The binder covers a surface of the bacterial selenium delivery protein YdfZ made up of a polar loop, the short helix that follows it, and neighboring strand and loop residues.

Target sequence: MKIYDRNRNALTPGQRVMIAATGAVDFLKEAHTDNLTPYQAEHEKCVLLANSREQYAPIELIRLG

Starting antibody Fv: VH: QVQLVQSGAEVKKPGASVKVSCKASGYTFTSHNIHWVRQAPGQGLEWIGYIQPKPGYTYYNQKFKNRVTMTRDTSTSTAYMELSRLRSEDTAVYYCARVKFDDSGYWSAFDIWGQGTTLTVSS VL: DIQMTQSPSSLSASVGDRVTITCKASQSLSYEGYNDLNWYQQKPGKAPKLLIYAASTLQSGVPSRFSGSGSGTDFTLTISPVQAEDFATYYCQQMLDSRGTFGAGTKLELK

Structure prediction before any mutation:
Amino acid sequence: MKIYDRNRNALTPGQRVMIAATGAVDFLKEAHTDNLTPYQAEHEKCVLLANSREQYAPIELIRLG
Amino acid sequence: QVQLVQSGAEVKKPGASVKVSCKASGYTFTSHNIHWVRQAPGQGLEWIGYIQPKPGYTYYNQKFKNRVTMTRDTSTSTAYMELSRLRSEDTAVYYCARVKFDDSGYWSAFDIWGQGTTLTVSS
Amino acid sequence: DIQMTQSPSSLSASVGDRVTITCKASQSLSYEGYNDLNWYQQKPGKAPKLLIYAASTLQSGVPSRFSGSGSGTDFTLTISPVQAEDFATYYCQQMLDSRGTFGAGTKLELK
Repeated sequence: MKIYDRNRNALTPGQRVMIAATGAVDFLKEAHTDNLTPYQAEHEKCVLLANSREQYAPIELIRLG
Repeated sequence: QVQLVQSGAEVKKPGASVKVSCKASGYTFTSHNIHWVRQAPGQGLEWIGYIQPKPGYTYYNQKFKNRVTMTRDTSTSTAYMELSRLRSEDTAVYYCARVKFDDSGYWSAFDIWGQGTTLTVSS
Repeated sequence: DIQMTQSPSSLSASVGDRVTITCKASQSLSYEGYNDLNWYQQKPGKAPKLLIYAASTLQSGVPSRFSGSGSGTDFTLTISPVQAEDFATYYCQQMLDSRGTFGAGTKLELK
């Protein structure tokens, strides 16, 4: 399933991203969107970042580059 | 036949824990998320959370976040819900339900439900 | 969080009647032309049973006397004509997000 940041930019593993709420920069590691609708996949904490212990929703992220 | 079969009724004291099982059959277990819902006596339906059987990702109602753990065993096609630090207000029937969705990806519903597991929490 | 307001809380009807149950969401449930609103029937001592999904699509095996309508925030379940086996509690549910929030329920009772 394709996933998108808050600005509707496509997100893929390895993509440099910013956490919108904090401004912190990281890289998208994994997305766990199996058995979700597209709306659920965008709004639920299904994304792991390379350097964070927390999970994020795609709409909490801003693609960089 | 697609079905979800839950473990039997439980009686617990306040402060204890309970683990309810939900065994799936008749479909590919890893292809559907399993949700847990409870219903207190005379009350409506309250969502607890879900598990993606692959890879075991969970998402909980914040009300239960610190007391609930959902797991699964893919080799036995069984989902589990454990609720700890039980209180009398946790007395309810607990259901597991399978989510059906279509390939368009825009629709989902609980198409198959377990029969329910009655939990009584009393001193 | 998405809140679901269901009305009435109960109603009485006779076999053969037309009944209408309404459900209102605190935000639009529409996404890409779909409305992620489901209806369930629950009889005492039994698990809920899916009746209607996607606001208006009848689940397989459910009699055509059940129908769903509405979009956005306002939805209606209609039962016409009511049969003896239809006296039960009915729940709407949003599934726009995975929280799957239910309405408080509507008990349909024999008059």

Binder residues are marked HC (heavy chain) or LC (light chain) and are numbered sequentially along each chain, not by an antibody scheme. Residues without a chain label belong to the target. All structures and binding effects are computed predictions, with no experimental measurement behind them. Each mutant is made from, and compared with, the baseline, meaning the best design so far.

## Mutant 1: HC Y50->L

HC Y50->L, in CDR-H2, is predicted to be damaging and is dropped. The tyrosine hydrogen-bonds to target E44, whereas leucine has neither a hydroxyl nor a broad ring to fill the same space. The mutant cannot be placed reliably on the target, so it is unclear which difference matters.

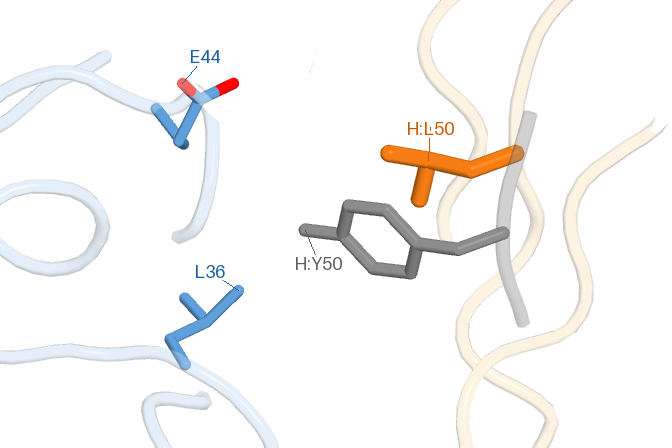
HC Y50->L beside target L36 and E44, with the old side chain in gray, the new one in orange and target residues in blue. In every panel, a dashed line is a polar contact in that particular model; the description keeps to bonds found in a majority of the models.

## Mutant 2: HC N33->Y and LC M95->E

Combining HC N33->Y in CDR-H1 with LC M95->E in CDR-L3 gives a predicted loss, and neither is kept. HC N33 hydrogen-bonds to target N35, including its backbone, while the LC M95 backbone bonds to Q40. Tyrosine may crowd the target loop, or glutamate may introduce a poorly accommodated charge, but there is no dependable model and the effects cannot be separated.

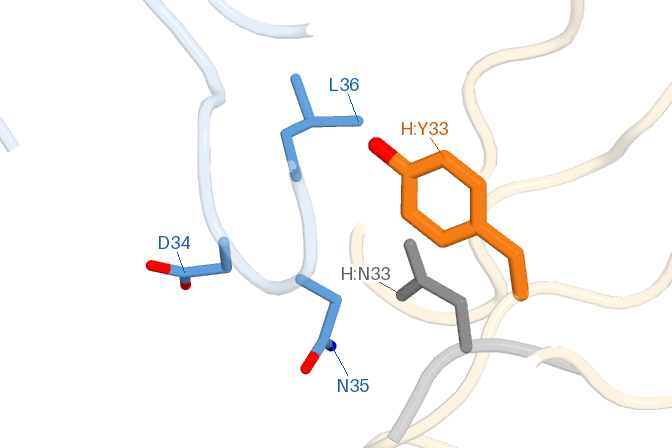
HC N33->Y with target D34, N35 and L36.

## Mutant 3: HC S31->R

HC S31->R, in CDR-H1, is predicted to be tolerated, leaving the baseline unchanged. Serine only grazes target N35, and arginine hydrogen-bonds to it through the binder backbone, making no evident use of its charge. HC Y106 shifts from P38 to N35 and L36 while HC F101 loses its N35 contact, changes that may offset each other.

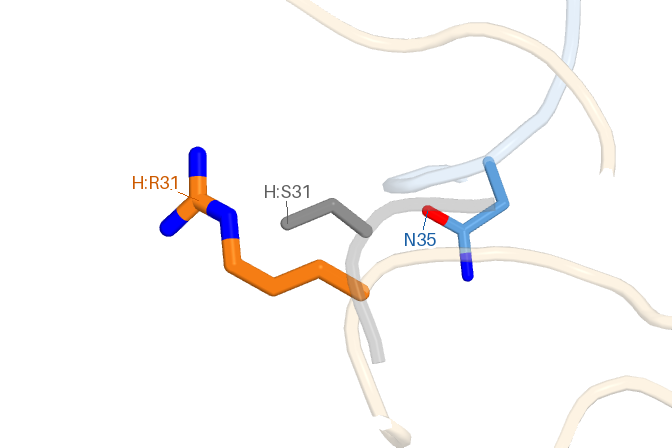
HC S31->R next to target N35.

## Mutant 4: HC F101->I

HC F101->I, in CDR-H3, is predicted to improve binding and is carried forward. Phenylalanine rests against target N35, and isoleucine touches L36 as well. A smaller, branched aliphatic side chain may fit against this loop more easily than a rigid aromatic ring.

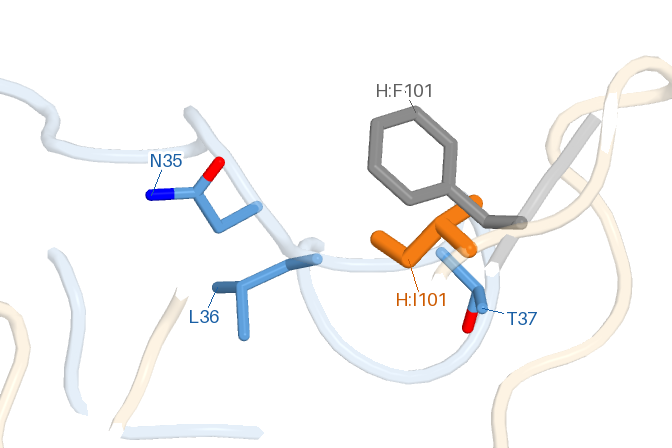
HC F101->I with target N35, L36 and T37.

## Mutant 5: HC Q52->L

The CDR-H2 substitution HC Q52->L is predicted to impair binding, so glutamine stays. It hydrogen-bonds to the target backbone at H32 and D34, which a leucine side chain cannot do. Leaving those backbone groups without a partner is a plausible cost, although the mutant's position on the target is too uncertain to confirm this.

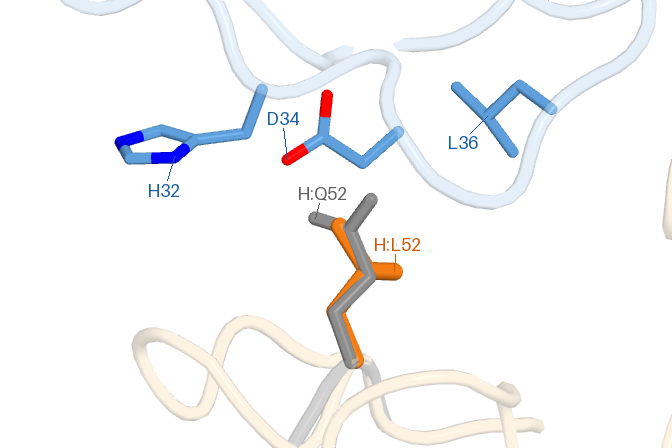
HC Q52->L near target H32, D34 and L36.

## Mutant 6: HC W107->T

HC W107->T, in CDR-H3, brings a predicted gain and joins the baseline. Both side chains make only marginal contact with target T37, so direct contacts do not explain the result. The binder loop may simply accommodate a small polar residue better than a bulky indole.

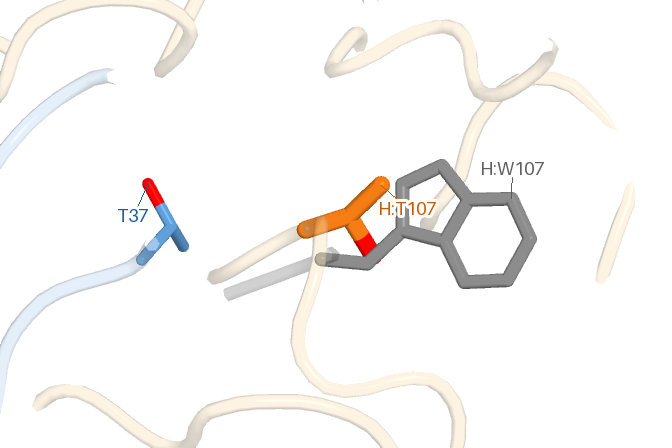
HC W107->T beside target T37.

## Mutant 7: HC T58->E

HC T58->E, in CDR-H2, is predicted to be neutral and is not adopted. Threonine brushes target Q55, whereas glutamate finds no lasting partner on the target, and HC Y59 loses its packing against E44. The substituted side chain appears to contribute little to the interface.

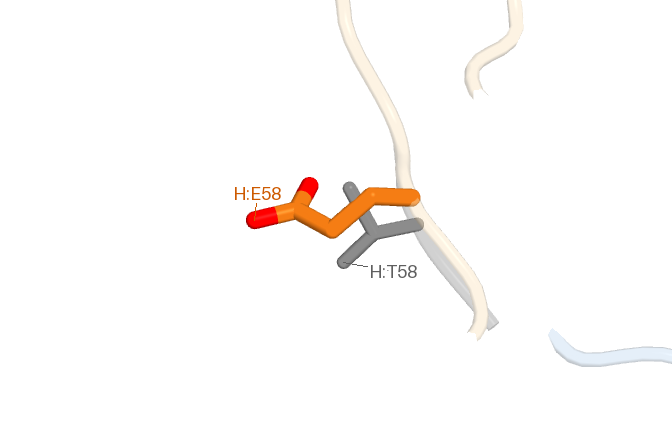
HC T58->E, with no target residue close enough to be drawn.

## Mutant 8: HC P55->S

HC P55->S, in CDR-H2, is predicted to be advantageous and is retained. Proline lies against target H32, while serine only skims H32 and D34. Its neighbors, however, gain contacts relative to the baseline: HC Q52 packs against H32 and bonds to its backbone, and HC N33 bonds to the D34 backbone. Removing the rigid proline may let them settle onto the target, outweighing the lost hydrogen bond between the LC S98 backbone and E44.

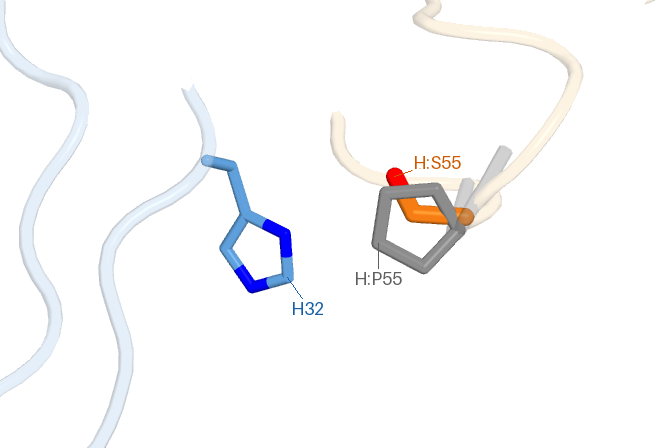
HC P55->S near target H32, with the old binder superimposed on the new pose.

## Mutant 9: HC Y106->R

The CDR-H3 substitution HC Y106->R leaves predicted binding about the same and is set aside. Tyrosine sits against target P38, whereas arginine scarcely reaches T37. LC Y31 also loses P38 and HC Y59 loses E44, while LC S98 gains packing against Q40. Aromatic cover of P38 therefore seems dispensable in this setting.

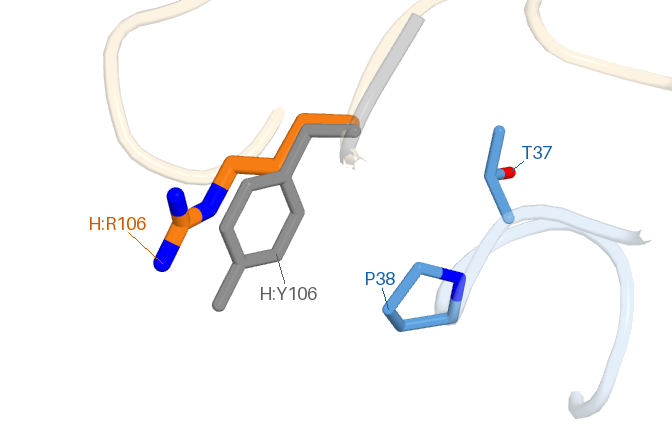
HC Y106->R with target T37 and P38.

## Mutant 10: HC Y57->R

HC Y57->R, in CDR-H2, is predicted to be tolerated but does not displace the baseline. Tyrosine lies against target H32, C46, L48 and Q55, and hydrogen-bonds to Q55 and the K45 backbone. Arginine keeps the H32, C46 and K45 interactions but gives up L48 and Q55, and the HC T58 backbone also loses its bond to Q55. Its long reach and a new salt bridge to E44 probably compensate.

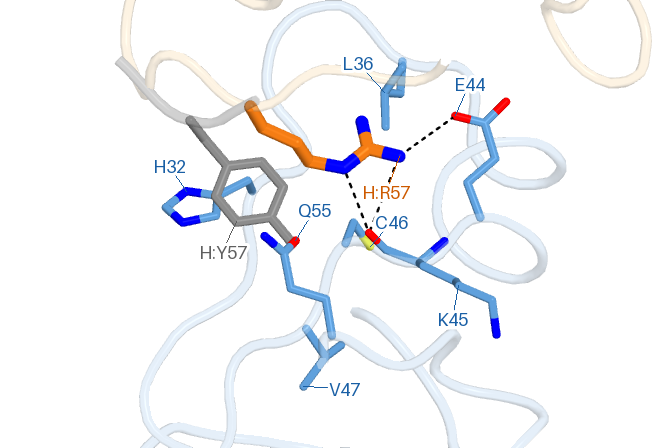
HC Y57->R among target H32, E44, K45, C46 and Q55.

## Mutant 11: HC N33->H and LC L96->V

Together, HC N33->H in CDR-H1 and LC L96->V in CDR-L3 cause a large predicted loss, and both are discarded. Histidine keeps the bond to the target D34 backbone and touches N35 and L36, but the binder backbone bond to N35 disappears. HC I101 also loses packing against N35, and HC Q52 against D34, and a new salt bridge from HC K54 to D34 does not rescue the design. Valine, like leucine, contacts Y39. The contacts suggest a disturbed fit around the histidine, although neither substitution is tested alone.

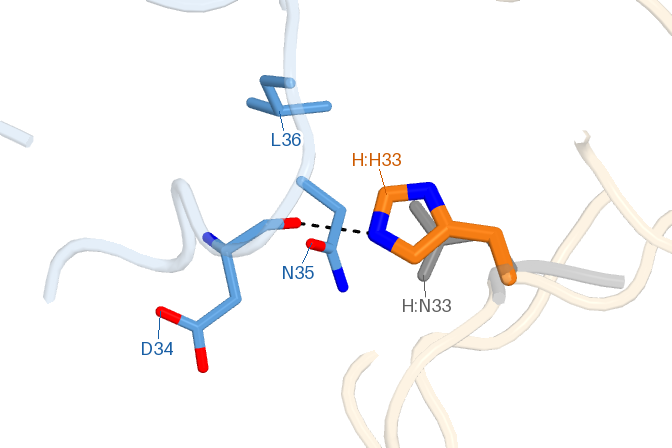
HC N33->H beside target D34, N35 and L36.

## Mutant 12: LC L96->R

LC L96->R, in CDR-L3, produces no clear predicted change, and leucine remains. Either residue packs against target Y39, suggesting that the aliphatic stem of arginine can stand in for leucine. HC Y50 and HC Y59 lose packing against E44, and LC Y31 against P38, at no apparent net cost.

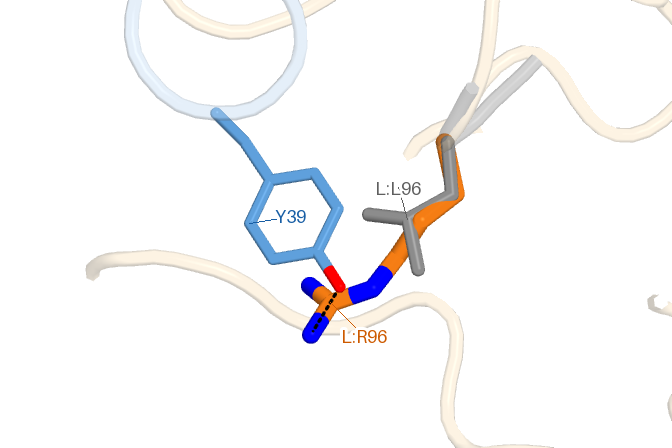
LC L96->R next to target Y39.

## Mutant 13: HC I101->V

HC I101->V is predicted to be tolerated, with isoleucine staying in the baseline. Valine retains contact with target N35 but not L36, and HC Y50 and HC Y59 lose their E44 contacts, including the HC Y50 hydrogen bond. The earlier advantage over phenylalanine thus seems to owe more to a compact, branched shape than to reaching L36.

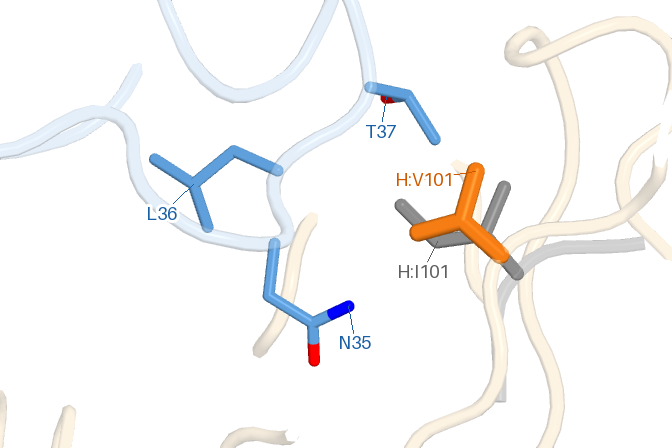
HC I101->V with target N35, L36 and T37.

## Mutant 14: HC Y57->T

HC Y57->T is predicted to impair binding and is not carried forward. Threonine still touches target H32 but loses C46, L48, Q55 and the bond to the K45 backbone. Arginine also gives up L48 and Q55 without penalty, so the likely difference is that threonine is too short to reach C46 and K45 and offers no salt bridge in exchange.

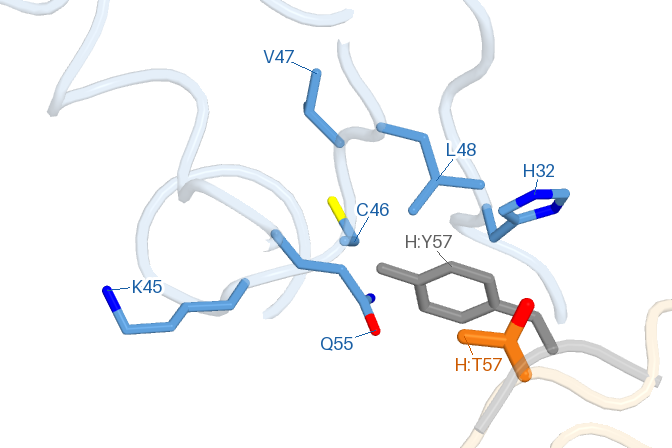
HC Y57->T among target H32, K45, C46, L48 and Q55.

## Mutant 15: LC M95->L and LC S98->F

The CDR-L3 pair LC M95->L and LC S98->F is predicted to be advantageous, and both enter the baseline. Leucine preserves the binder backbone bond to target Q40. Phenylalanine trades the serine hydrogen bond to E44 for packing against L36, Q40 and E44. E44 in turn leaves HC Y50 and HC Y59 and forms a salt bridge with LC R99, despite coming close to the like-charged LC D97. Broader packing and the new charge pair may explain the gain, but it cannot be assigned to either substitution alone.

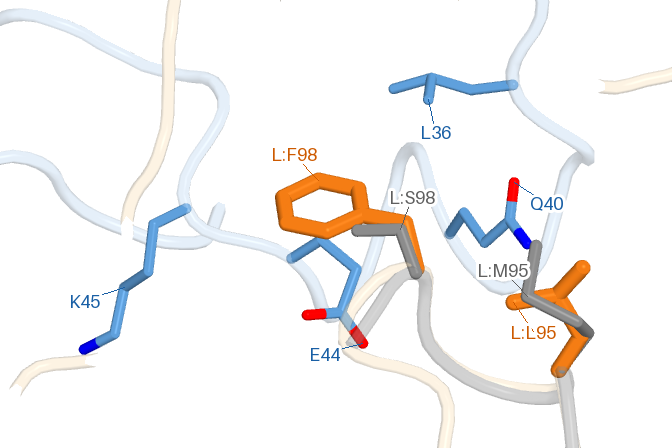
LC S98->F and LC M95->L with target L36, Q40, E44 and K45.

## Best design and interface preferences

Mutant 15 is the best design overall, with a large predicted gain over the start. It carries HC P55->S, HC F101->I, HC W107->T, LC M95->L and LC S98->F, and its interface is modelled with confidence.

Final sequence: VH: QVQLVQSGAEVKKPGASVKVSCKASGYTFTSHNIHWVRQAPGQGLEWIGYIQPKSGYTYYNQKFKNRVTMTRDTSTSTAYMELSRLRSEDTAVYYCARVKIDDSGYTSAFDIWGQGTTLTVSS VL: DIQMTQSPSSLSASVGDRVTITCKASQSLSYEGYNDLNWYQQKPGKAPKLLIYAASTLQSGVPSRFSGSGSGTDFTLTISPVQAEDFATYYCQQLLDFRGTFGAGTKLELK

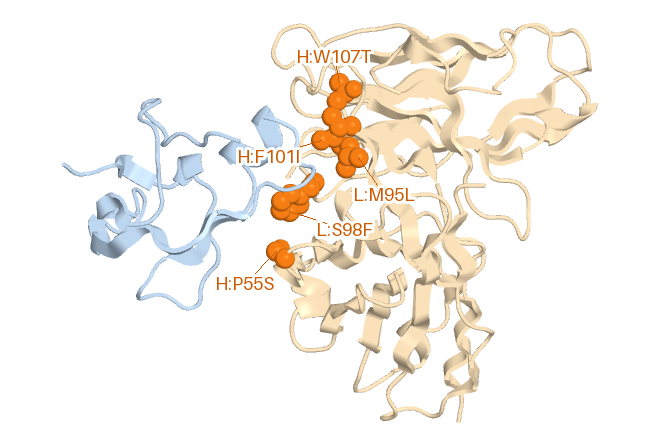
The final complex, with the target in pale blue, the binder in pale orange and side chains that differ from the start as orange spheres.

Along target H32 to L36, the predictions favor amide side chains at HC 33 and HC 52 that hydrogen-bond to the target backbone, with isoleucine or valine at HC 101. Serine at HC 55 and threonine at HC 107 are preferred to proline and tryptophan, although they make little direct contact. HC 57 calls for a long, hydrogen-bonding side chain, tyrosine or arginine, that reaches C46 and the K45 backbone. Around the helix, the favored arrangement has leucine or arginine at LC 96 against Y39, LC L95 paired with LC F98 near Q40, and LC R99 opposite E44.

The predictions argue against leucine at HC 50 or HC 52, against shortening HC 57 to threonine and, on the evidence of double mutants only, against aromatic rings at HC 33. Adding a charge at HC 31, HC 58, HC 106 or LC 96 brings no predicted benefit.